Biochemist: We have a nanobody designed against the cell division protein FtsK/SpoIIIE from Actinomycetota, possibly just one domain of it.

The target sequence is: MSLLEFWPDYGPGPLLTEDGKPADLQSLGLSGELVEELECWNGQYAEEKIPVDGNGDSAWLGEGRSLLLRTRDALACDVEVVVTEPWWGEDPT

The starting nanobody is: QVQLQESGGGLVQPGGSLRLSCAASGSPFRLYVMGWYRQPPGKQREWVATITKFGLATYADSVKGRFAISRDNAKNTVYLQMNDLKPEDTAVYYCNANRLRKESWGQGTQVTVSS

The two are predicted to dock like this:
């Protein structure tokens, strides 16, 4: 079982390996279209997008939740994606 | 593997203050949820405070209003400011780092609150 963290950030993302490095999205068996959507969405990341001191960017957050679910559906069954913050629509790890 | 080293413990009178530090090395500190735990004499280790990767702090009821957890990602350090210390705060204080259901612990620093 491989484990990935859903973690948008500056630079490559939004998936991190267990050792905290950006996962190679092309090597995960995801469609080119989904990879492009993940990268474009992650490229919009900025600190004000997340709801630490306010509501954040609700549209961007909603897109992220949809991408999380689509990514899980597209990954091999032996790859698990977890979240570590409460705003992705599920309890964090 | 992240490695943790606590410091700042000591002997203090009731009503006094101490600031604990925990220096982290060996892994990207910004990706860890950091916390403080304590083990009073003869008791099990108990949770004190947690700070998320984005700086949101939570506290055990017994320390709310007296303790403040903070982090400095540039220095790879988490702090515990302890004010209005009481004899029941006497314990070994442990730093904790958590990522992806894996925990790392420091060696602990002794805090003793006594007249």
């Amino acid at each position: 079982m491989s484990l990935l963290e859903f973690w948008p950030d500056y630079g490559p993302g939004p998936l991190l390996t267990e050792d905290g490095k950006p996962a190679d999205l092309q090597s995960l068996g995801l469609s080119g279209e989904l990879v492009e959507e993940l990268e474009c969405w992650n490229g919009q990341y900025a600190e004000e997008k997340i709801p630490v001191d306010g509501n954040g960017d609700s549209a961007w957050l909603g897109e992220g939740r949809s991408l999380l679910l689509r990514t899980r559906d597209a990954l091999a069954c032996d790859v698990e994606v977890v979240v570590t913050e409460p705003w992705w629509g599920e309890d964090p790890t | 593997q992240v490695q943790l080293q606590e410091s700042g413990g000591g002997l203090v009178q009731p009503g006094g203050s101490l600031r604990l530090s925990c220096a982290a090395s060996g892994s990207p500190f910004r990706l860890y949820v950091m916390g403080w735990y304590r083990q009073p004499p003869g008791k099990q280790r108990e949770w004190v405070a947690t700070i998320t990767k984005f700086g949101l702090a939570t506290y055990a009821d017994s320390v709310k209003g007296r303790f403040a957890i903070s982090r400095d990602n540039a220095k790879n350090t988490v702090y515990l400011q302890m004010n209005d210390l009481k004899p029941e705060d006497t314990a070994v204080y442990y730093c904790n780092a958590n990522r992806l259901r894996k925990e790392s612990w420091g060696q602990g620093t002794q805090v003793t609150v006594s007249s």

How does it sit?

Structural biologist: It meets an acidic surface with all three CDRs, numbered here sequentially along the chain rather than by an antibody scheme. In CDR1, Arg30 pairs with the target's Asp9, and Leu31 rests on its Trp7. In CDR2, Lys53 bridges the target's Glu5 and Glu85, while Phe54 and Leu56 cover hydrophobic loop residues. CDR3, from Arg99 to Lys102, faces the target's Glu5, Glu18 and Glu80. All structures and changes in binding here are computed predictions, unconfirmed by measurement.

Biochemist: The first round is L31M with R99L. Leu31 packs against the target's Trp7, Leu16 and Gly20, while Arg99 pairs with its Glu5 and hydrogen-bonds to the backbone of Thr17 and Glu18. What happens?

Structural biologist: The variant ranks lower than the start and has no reliable pose. Leucine cannot supply arginine's charge or hydrogen bonds, a plausible cost, though methionine may contribute.

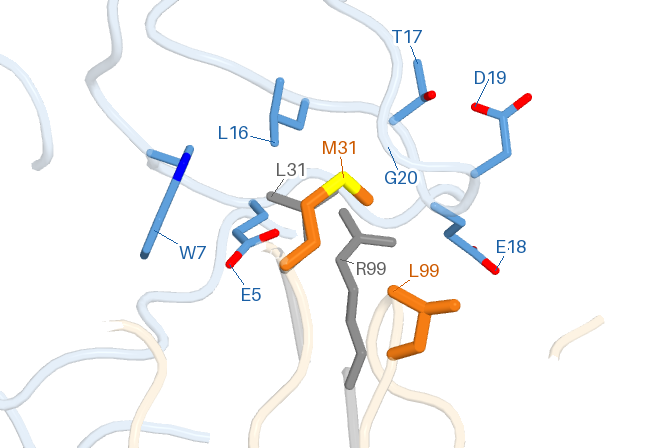
L31M and R99L laid onto the earlier pose near the target's Glu5, Trp7 and Glu18, with old side chains gray, new ones orange and target residues blue. These views use one predicted model apiece and draw its polar contacts as dashes; the text goes by what most predictions agree on, which may be fewer bonds.

Biochemist: What about L100A and R101Y? Leu100 lies on the target's Leu3, Glu5 and Glu18; Arg101 pairs with its Glu80 and touches Thr93.

Structural biologist: That ranks lower, with its placement uncertain. Reduced packing and a missing charge could both matter.

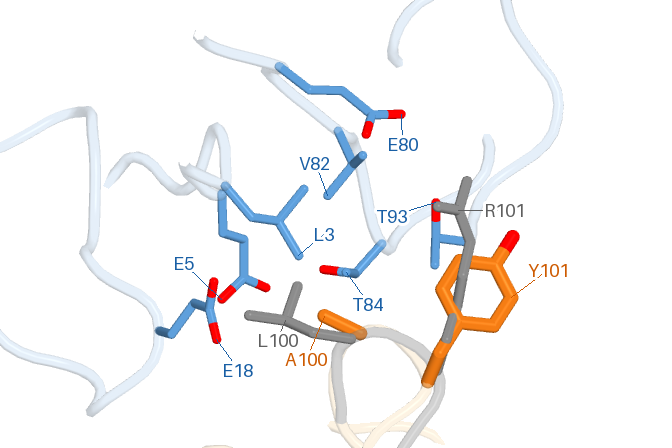
L100A and R101Y laid onto the earlier pose, by the target's Leu3, Glu80 and Thr93.

Biochemist: And R101Q alone, at that same contact with the target's Glu80 and Thr93?

Structural biologist: It ranks lower, and the prediction settles on no clear pose. Glutamine is polar but neutral, so the salt bridge probably helps in this setting.

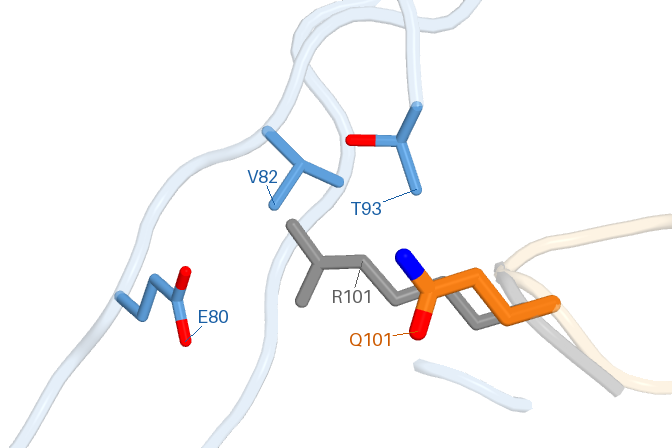
R101Q beside the target's Glu80, Val82 and Thr93.

Biochemist: Next come F54L, L56D and K102R. Phe54 contacts the target's Trp7, Ile50, Val52, Glu85 and Trp87, Leu56 touches its Val52, and Lys102 pairs with its Glu18.

Structural biologist: Together they rank lower, without a trustworthy binding mode. An aspartate facing a hydrophobic patch on an acidic protein is one suspect, but the effects can't be separated.

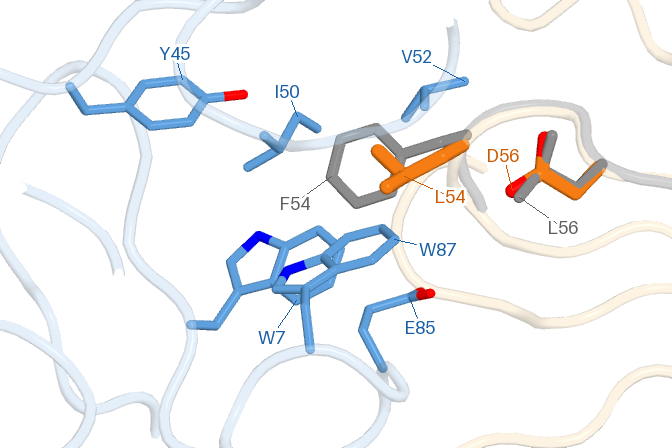
F54L and L56D laid onto the earlier pose, near the target's Trp7, Val52 and Trp87.

Biochemist: Now R30K, F54K and R101S. The arginines pair with the target's Asp9 and Glu80, and Phe54 sits among its Trp7, Ile50 and Trp87.

Structural biologist: This ranks far higher and becomes the running best. Lys54 still packs on the target's Trp7, Ile50 and Trp87, but adds a salt bridge to Asp9 and hydrogen bonds to Tyr45 and, through the backbone, Glu85. Lys30 has no stable partner, and Ser101 only grazes the target's Thr93. Lysine's greasy stem and charged tip seem suited to this mixed site, although the gain belongs to the trio.

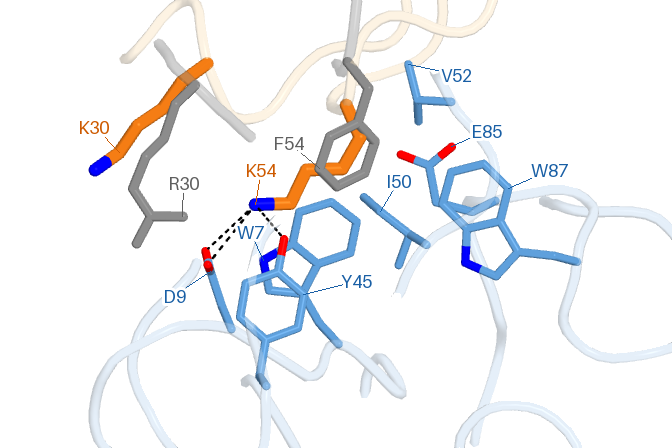
F54K and R30K with the target's Trp7, Asp9, Tyr45 and Glu85.

Biochemist: From there, what do K54G, G55P and L100R do? Lys54 holds those contacts, Gly55 brushes the target's Val52, and Leu100 packs on its Leu3, Glu18 and Thr93.

Structural biologist: They rank far lower, and no dependable complex emerges. Glycine removes the lysine's side-chain interactions, proline may distort CDR2, and arginine puts a charge on a packing site.

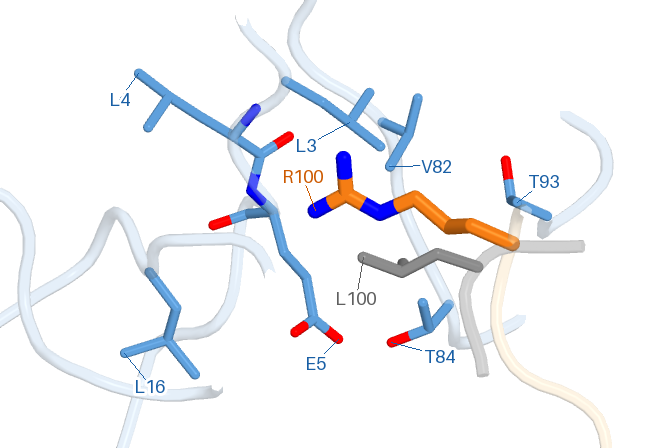
L100R laid onto the earlier pose, near the target's Leu3, Glu5 and Val82.

Biochemist: How about T52Y, K54D and L56V? The binder's Thr52 hydrogen-bonds to the target's Glu85, Lys54 pairs with its Asp9, and Leu56 leans on its Pro86 and Trp87.

Structural biologist: The set ranks far lower, leaving the pose unresolved. Aspartate would plausibly be repelled by the target's Asp9 and Glu85, and tyrosine may crowd the loop.

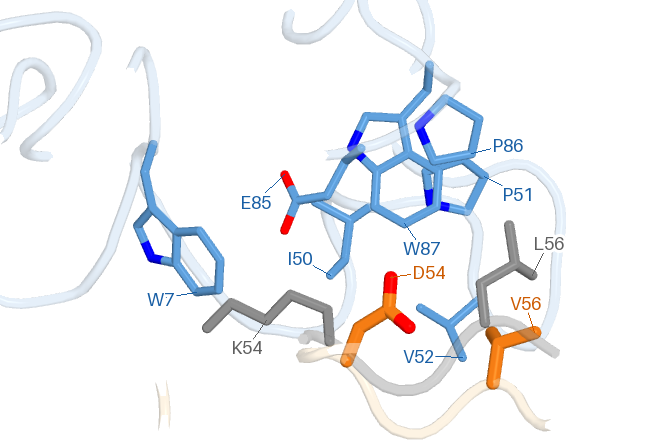
K54D and L56V near the target's Trp7, Glu85, Pro86 and Trp87.

Biochemist: Then K54R with L100F, where Lys54 reaches the target's Asp9 and Tyr45, and Leu100 covers its Leu3?

Structural biologist: This pair ranks lower. Arg54 keeps the bond to the target's Tyr45 but pairs with Glu85 instead of Asp9, and Phe100 spreads onto its Val82 and Thr84. The binder's Thr52 and Lys53 lose their hydrogen bonds to Glu85. The bulkier side chains may shift the fit.

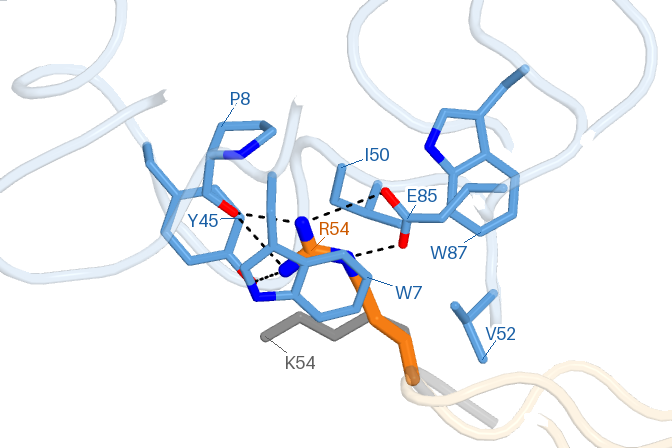
K54R among the target's Trp7, Pro8, Tyr45 and Glu85.

Biochemist: The next round is K53G. Lys53 pairs with the target's Glu5, packs on its Trp7 and makes a backbone hydrogen bond with Glu85.

Structural biologist: It ranks higher and is carried forward. Gly53 retains only the backbone bond, but Lys30 now pairs with the target's Asp9, and Leu31 regains packing on its Trp7 and Leu16, lost in round five. Removing the side chain probably lets CDR1 settle, which seems worth more than the salt bridge.

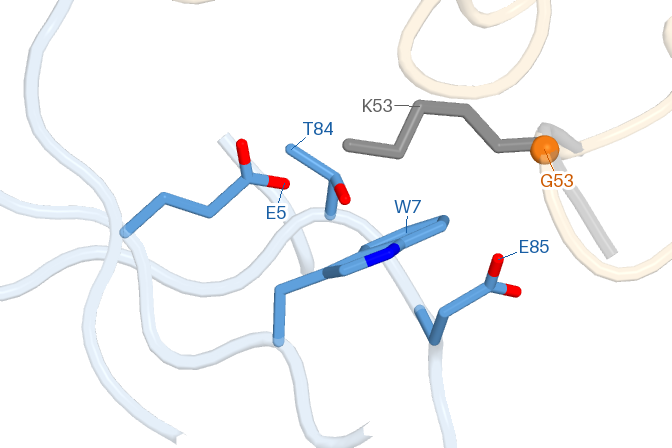
K53G beside the target's Glu5, Trp7, Thr84 and Glu85.

Biochemist: Suppose K30R, G53K and K54F restore those starting residues. Lys30 and Lys54 both pair with the target's Asp9, and Gly53 bonds to its Glu85.

Structural biologist: The result ranks far lower, with no convincing placement. Phenylalanine cannot make the lysine's polar contacts, and Lys53 may bring back the crowding.

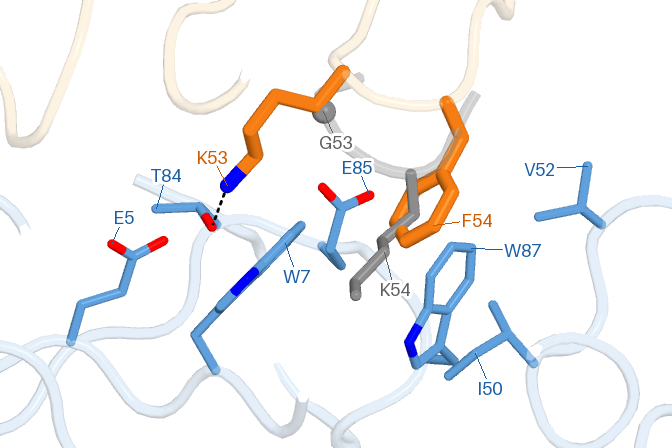
K54F and G53K near the target's Glu5, Trp7, Ile50 and Glu85.

Biochemist: What of L31R and R99F? Leu31 sits on the target's Trp7, Leu16 and Gly20; Arg99 holds its Glu5 and the Thr17 and Glu18 backbone.

Structural biologist: They rank far lower. Arg31 takes over the bonds to the target's Glu5 and Thr17, while Phe99 merely rests on Glu18, and the binder's Thr52 and Gly53 let go of Glu85. Apparently an arginine arriving from CDR1 doesn't compensate.

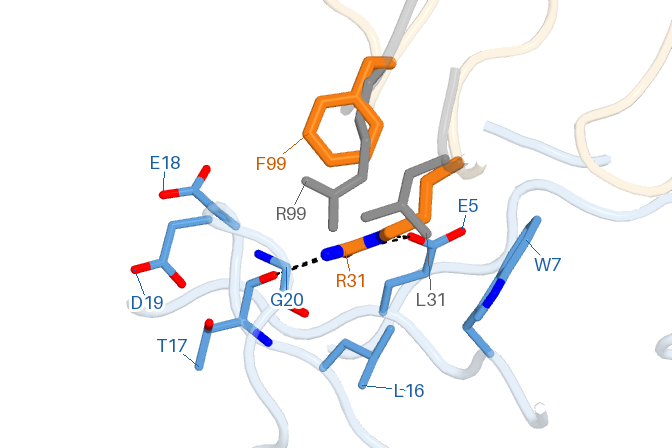
L31R and R99F by the target's Glu5, Trp7, Thr17 and Glu18.

Biochemist: And L31R with R99V, replacing the same contacts?

Structural biologist: That also ranks far lower. Arg31 pairs with the target's Glu5 but leaves Trp7, and Val99 finds no lasting contact. Neither a large nor a small hydrophobe at 99 seems to serve, though both come with Arg31.

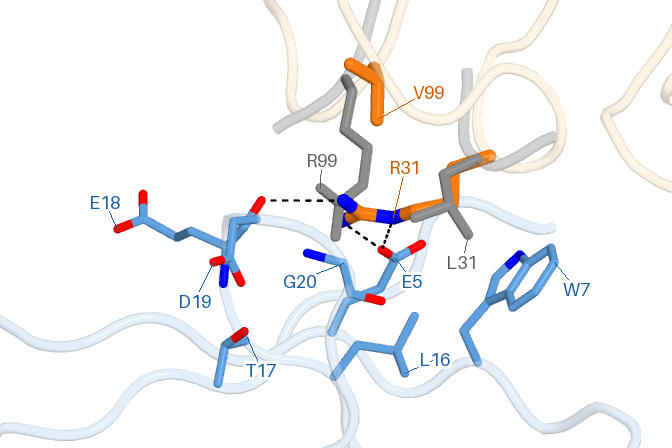
L31R and R99V by the target's Glu5, Leu16, Glu18 and Gly20.

Biochemist: Now V33N and S101R. Val33 only skims the target's Thr84, as Ser101 does its Thr93.

Structural biologist: The pair ranks higher and is the new running best. Asn33 hydrogen-bonds to the backbone of the target's Thr84, and Arg101 recovers the Glu80 salt bridge and Thr93 packing. CDR2 rearranges: Thr52 and Gly53 release the target's Glu85, Lys54 pairs with it, and Thr52 moves onto Pro86. Both mutations turn marginal contacts into polar bonds, so either could be helping.

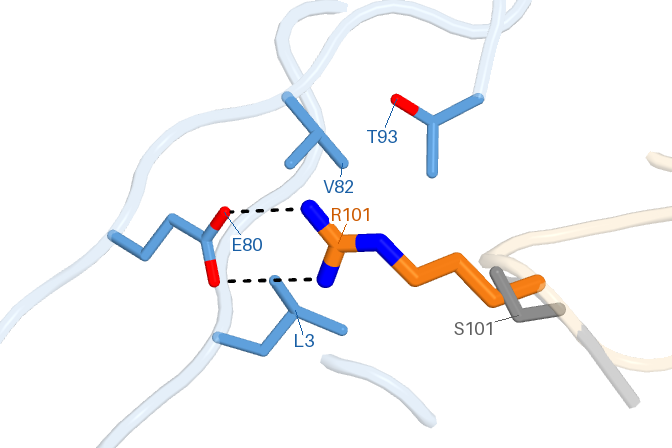
S101R with the target's Leu3, Glu80, Val82 and Thr93.

Biochemist: What follows from K30R and L31F? Lys30 touches the target's Trp7 and pairs with its Asp9; Leu31 packs on its Trp7, Leu16 and Gly20.

Structural biologist: The design ranks lower. Arg30 keeps the salt bridge but loses the target's Trp7, Phe31 has the same neighbors as leucine, and Lys54 stops packing on the target's Tyr45. The larger residues may simply fit less snugly.

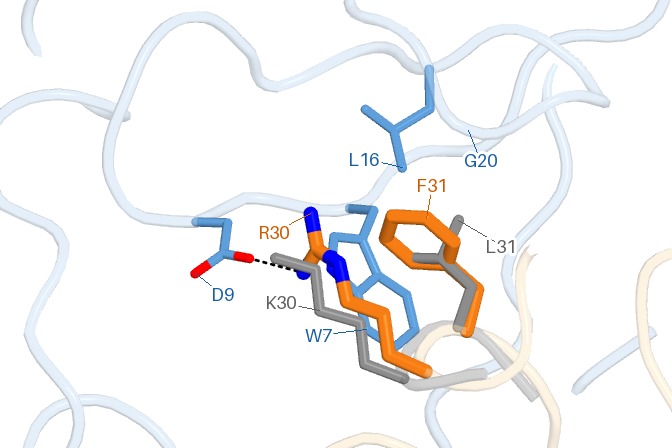
L31F and K30R against the target's Trp7, Asp9, Leu16 and Gly20.

Biochemist: Take L31I and L56G, with Leu31 on that same patch and Leu56 on the target's Val52 and Trp87.

Structural biologist: These rank far lower. Both new residues make only glancing contact, and Lys54 loses its salt bridge to the target's Glu85. Isoleucine branches closer to the backbone and glycine has no side chain, so packing probably loosens at both sites.

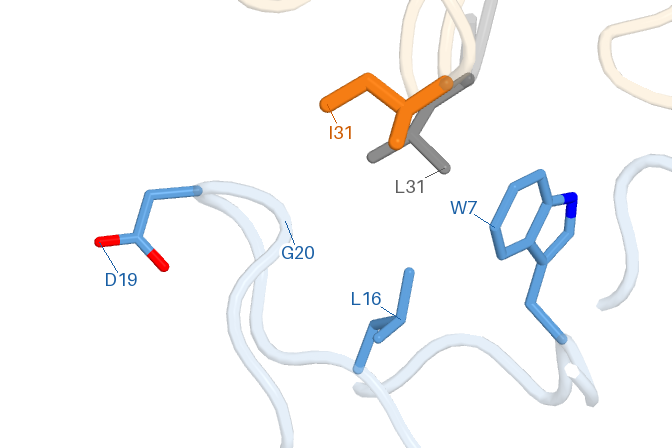
L31I near the target's Trp7, Leu16, Asp19 and Gly20.

Biochemist: Next are N33V, K54R and R101Y. Asn33 bonds to the target's Thr84, Lys54 bridges its Asp9 and Glu85, and Arg101 pairs with its Glu80.

Structural biologist: The combination ranks lower. Arg54 reproduces the lysine's contacts, Val33 only packs on the target's Thr84, and Tyr101 hydrogen-bonds to Glu80 while covering Leu3, Val82 and Thr93. The added packing apparently doesn't repay the lost backbone bond and salt bridge, though CDR1 also loosens.

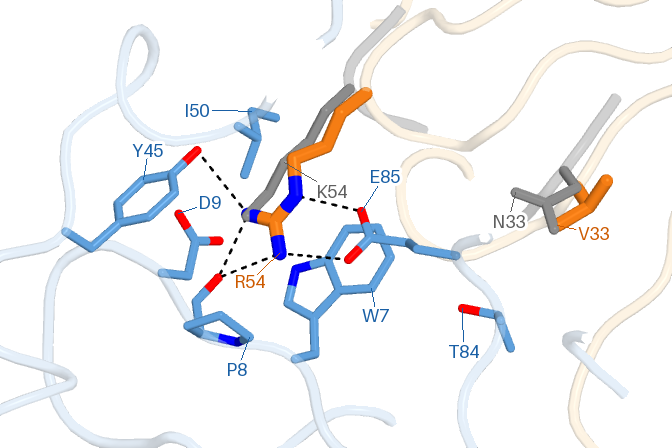
K54R and N33V with the target's Asp9, Tyr45, Thr84 and Glu85.

Biochemist: What about R99K alone? Arg99 still engages the target's Glu5 and the backbone of Thr17 and Glu18.

Structural biologist: It ranks far lower despite keeping the charge. Lys99 makes none of those bonds and just brushes the target's Glu18 and Gly20. The site likely needs arginine's reach and its flat guanidinium group, which donates hydrogen bonds in several directions.

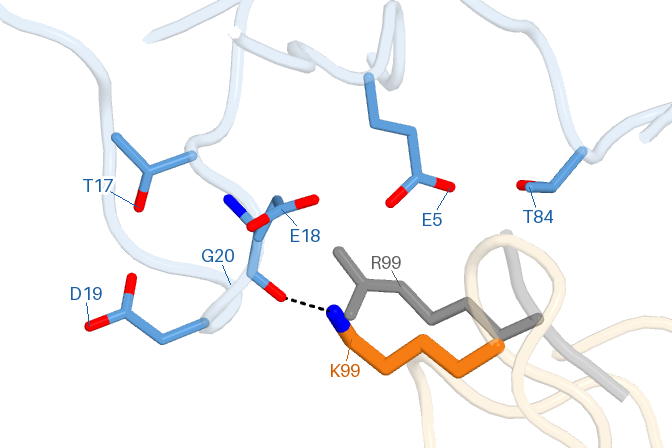
R99K near the target's Glu5, Thr17, Glu18 and Gly20.

Biochemist: And T52E, where the binder's Thr52 rests on the target's Pro86?

Structural biologist: That one ranks lower. Glu52 packs on the target's Trp87 but sits close to its Glu85, and Lys54 loses its bonds to the target's Asp9 and Tyr45. Repulsion between the glutamates probably unsettles the loop.

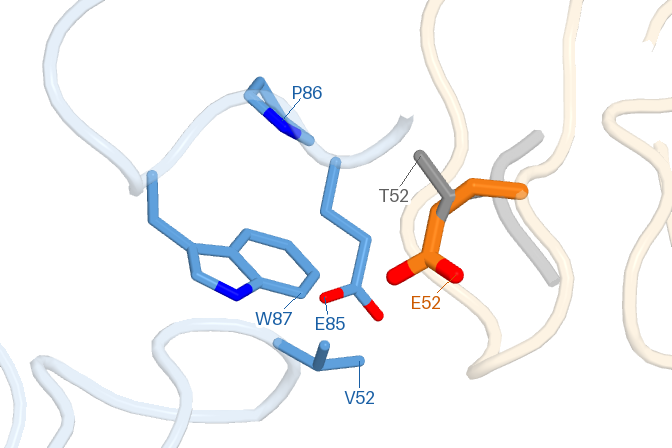
T52E beside the target's Val52, Glu85, Pro86 and Trp87.

Biochemist: What does L31G do, given Leu31's packing on the target's Trp7, Leu16 and Gly20?

Structural biologist: It ranks far lower. Gly31 scarcely reaches the target's Trp7, suggesting that the hydrophobic patch needs a side chain to cover it.

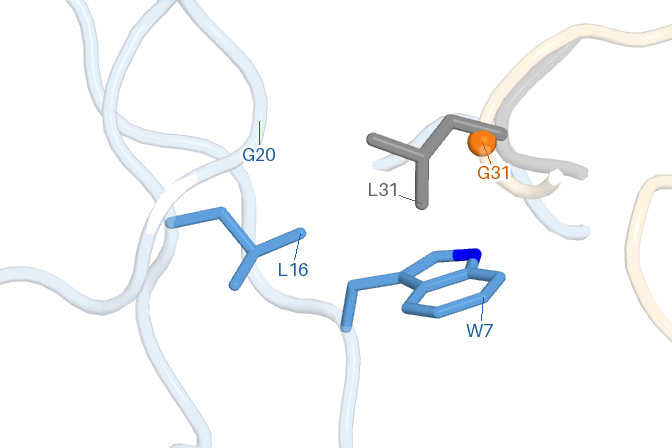
L31G by the target's Trp7, Leu16 and Gly20.

Biochemist: Which design comes out best overall?

Structural biologist: The one from round thirteen, carrying R30K, V33N, K53G and F54K, with position 101 back to arginine. It ranks far higher than the start, and its interface is predicted with confidence.

Its sequence is: QVQLQESGGGLVQPGGSLRLSCAASGSPFKLYNMGWYRQPPGKQREWVATITGKGLATYADSVKGRFAISRDNAKNTVYLQMNDLKPEDTAVYYCNANRLRKESWGQGTQVTVSS

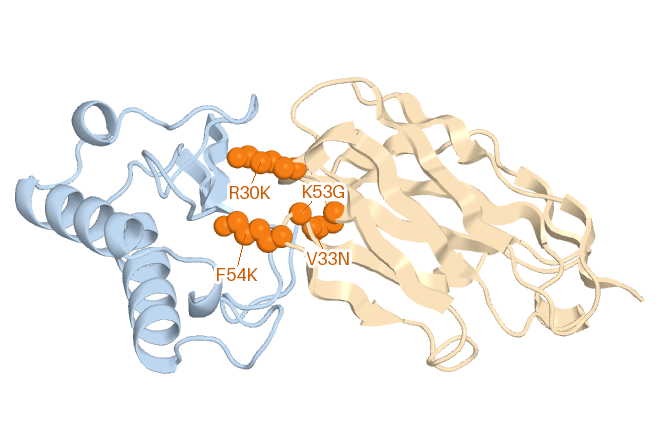
The final complex, with the target pale blue, the binder pale orange and side chains that differ from the start as orange spheres.

Biochemist: So what does this target want from a binder?

Structural biologist: The predictions favor precisely placed positive charges alongside close aliphatic packing. The clearest cases are arginine at 99, for the target's Glu5 and nearby backbone, and leucine at 31, for its Trp7, Leu16 and Gly20. Lysine at 54 appears to link the target's hydrophobic residues with its Asp9, Tyr45 and Glu85, while glycine at 53 seems to leave room for CDR1.

Mostly on the evidence of combined mutations, they also favor Lys30 for the target's Asp9, Asn33 for its Thr84 backbone, Arg101 for its Glu80, and leucines at 56 and 100 for packing. They argue against acidic residues in CDR2, stripping the packing leucines, and assuming that lysine and arginine are interchangeable. Even a salt bridge can be worth giving up when its side chain appears to keep neighbors off the target.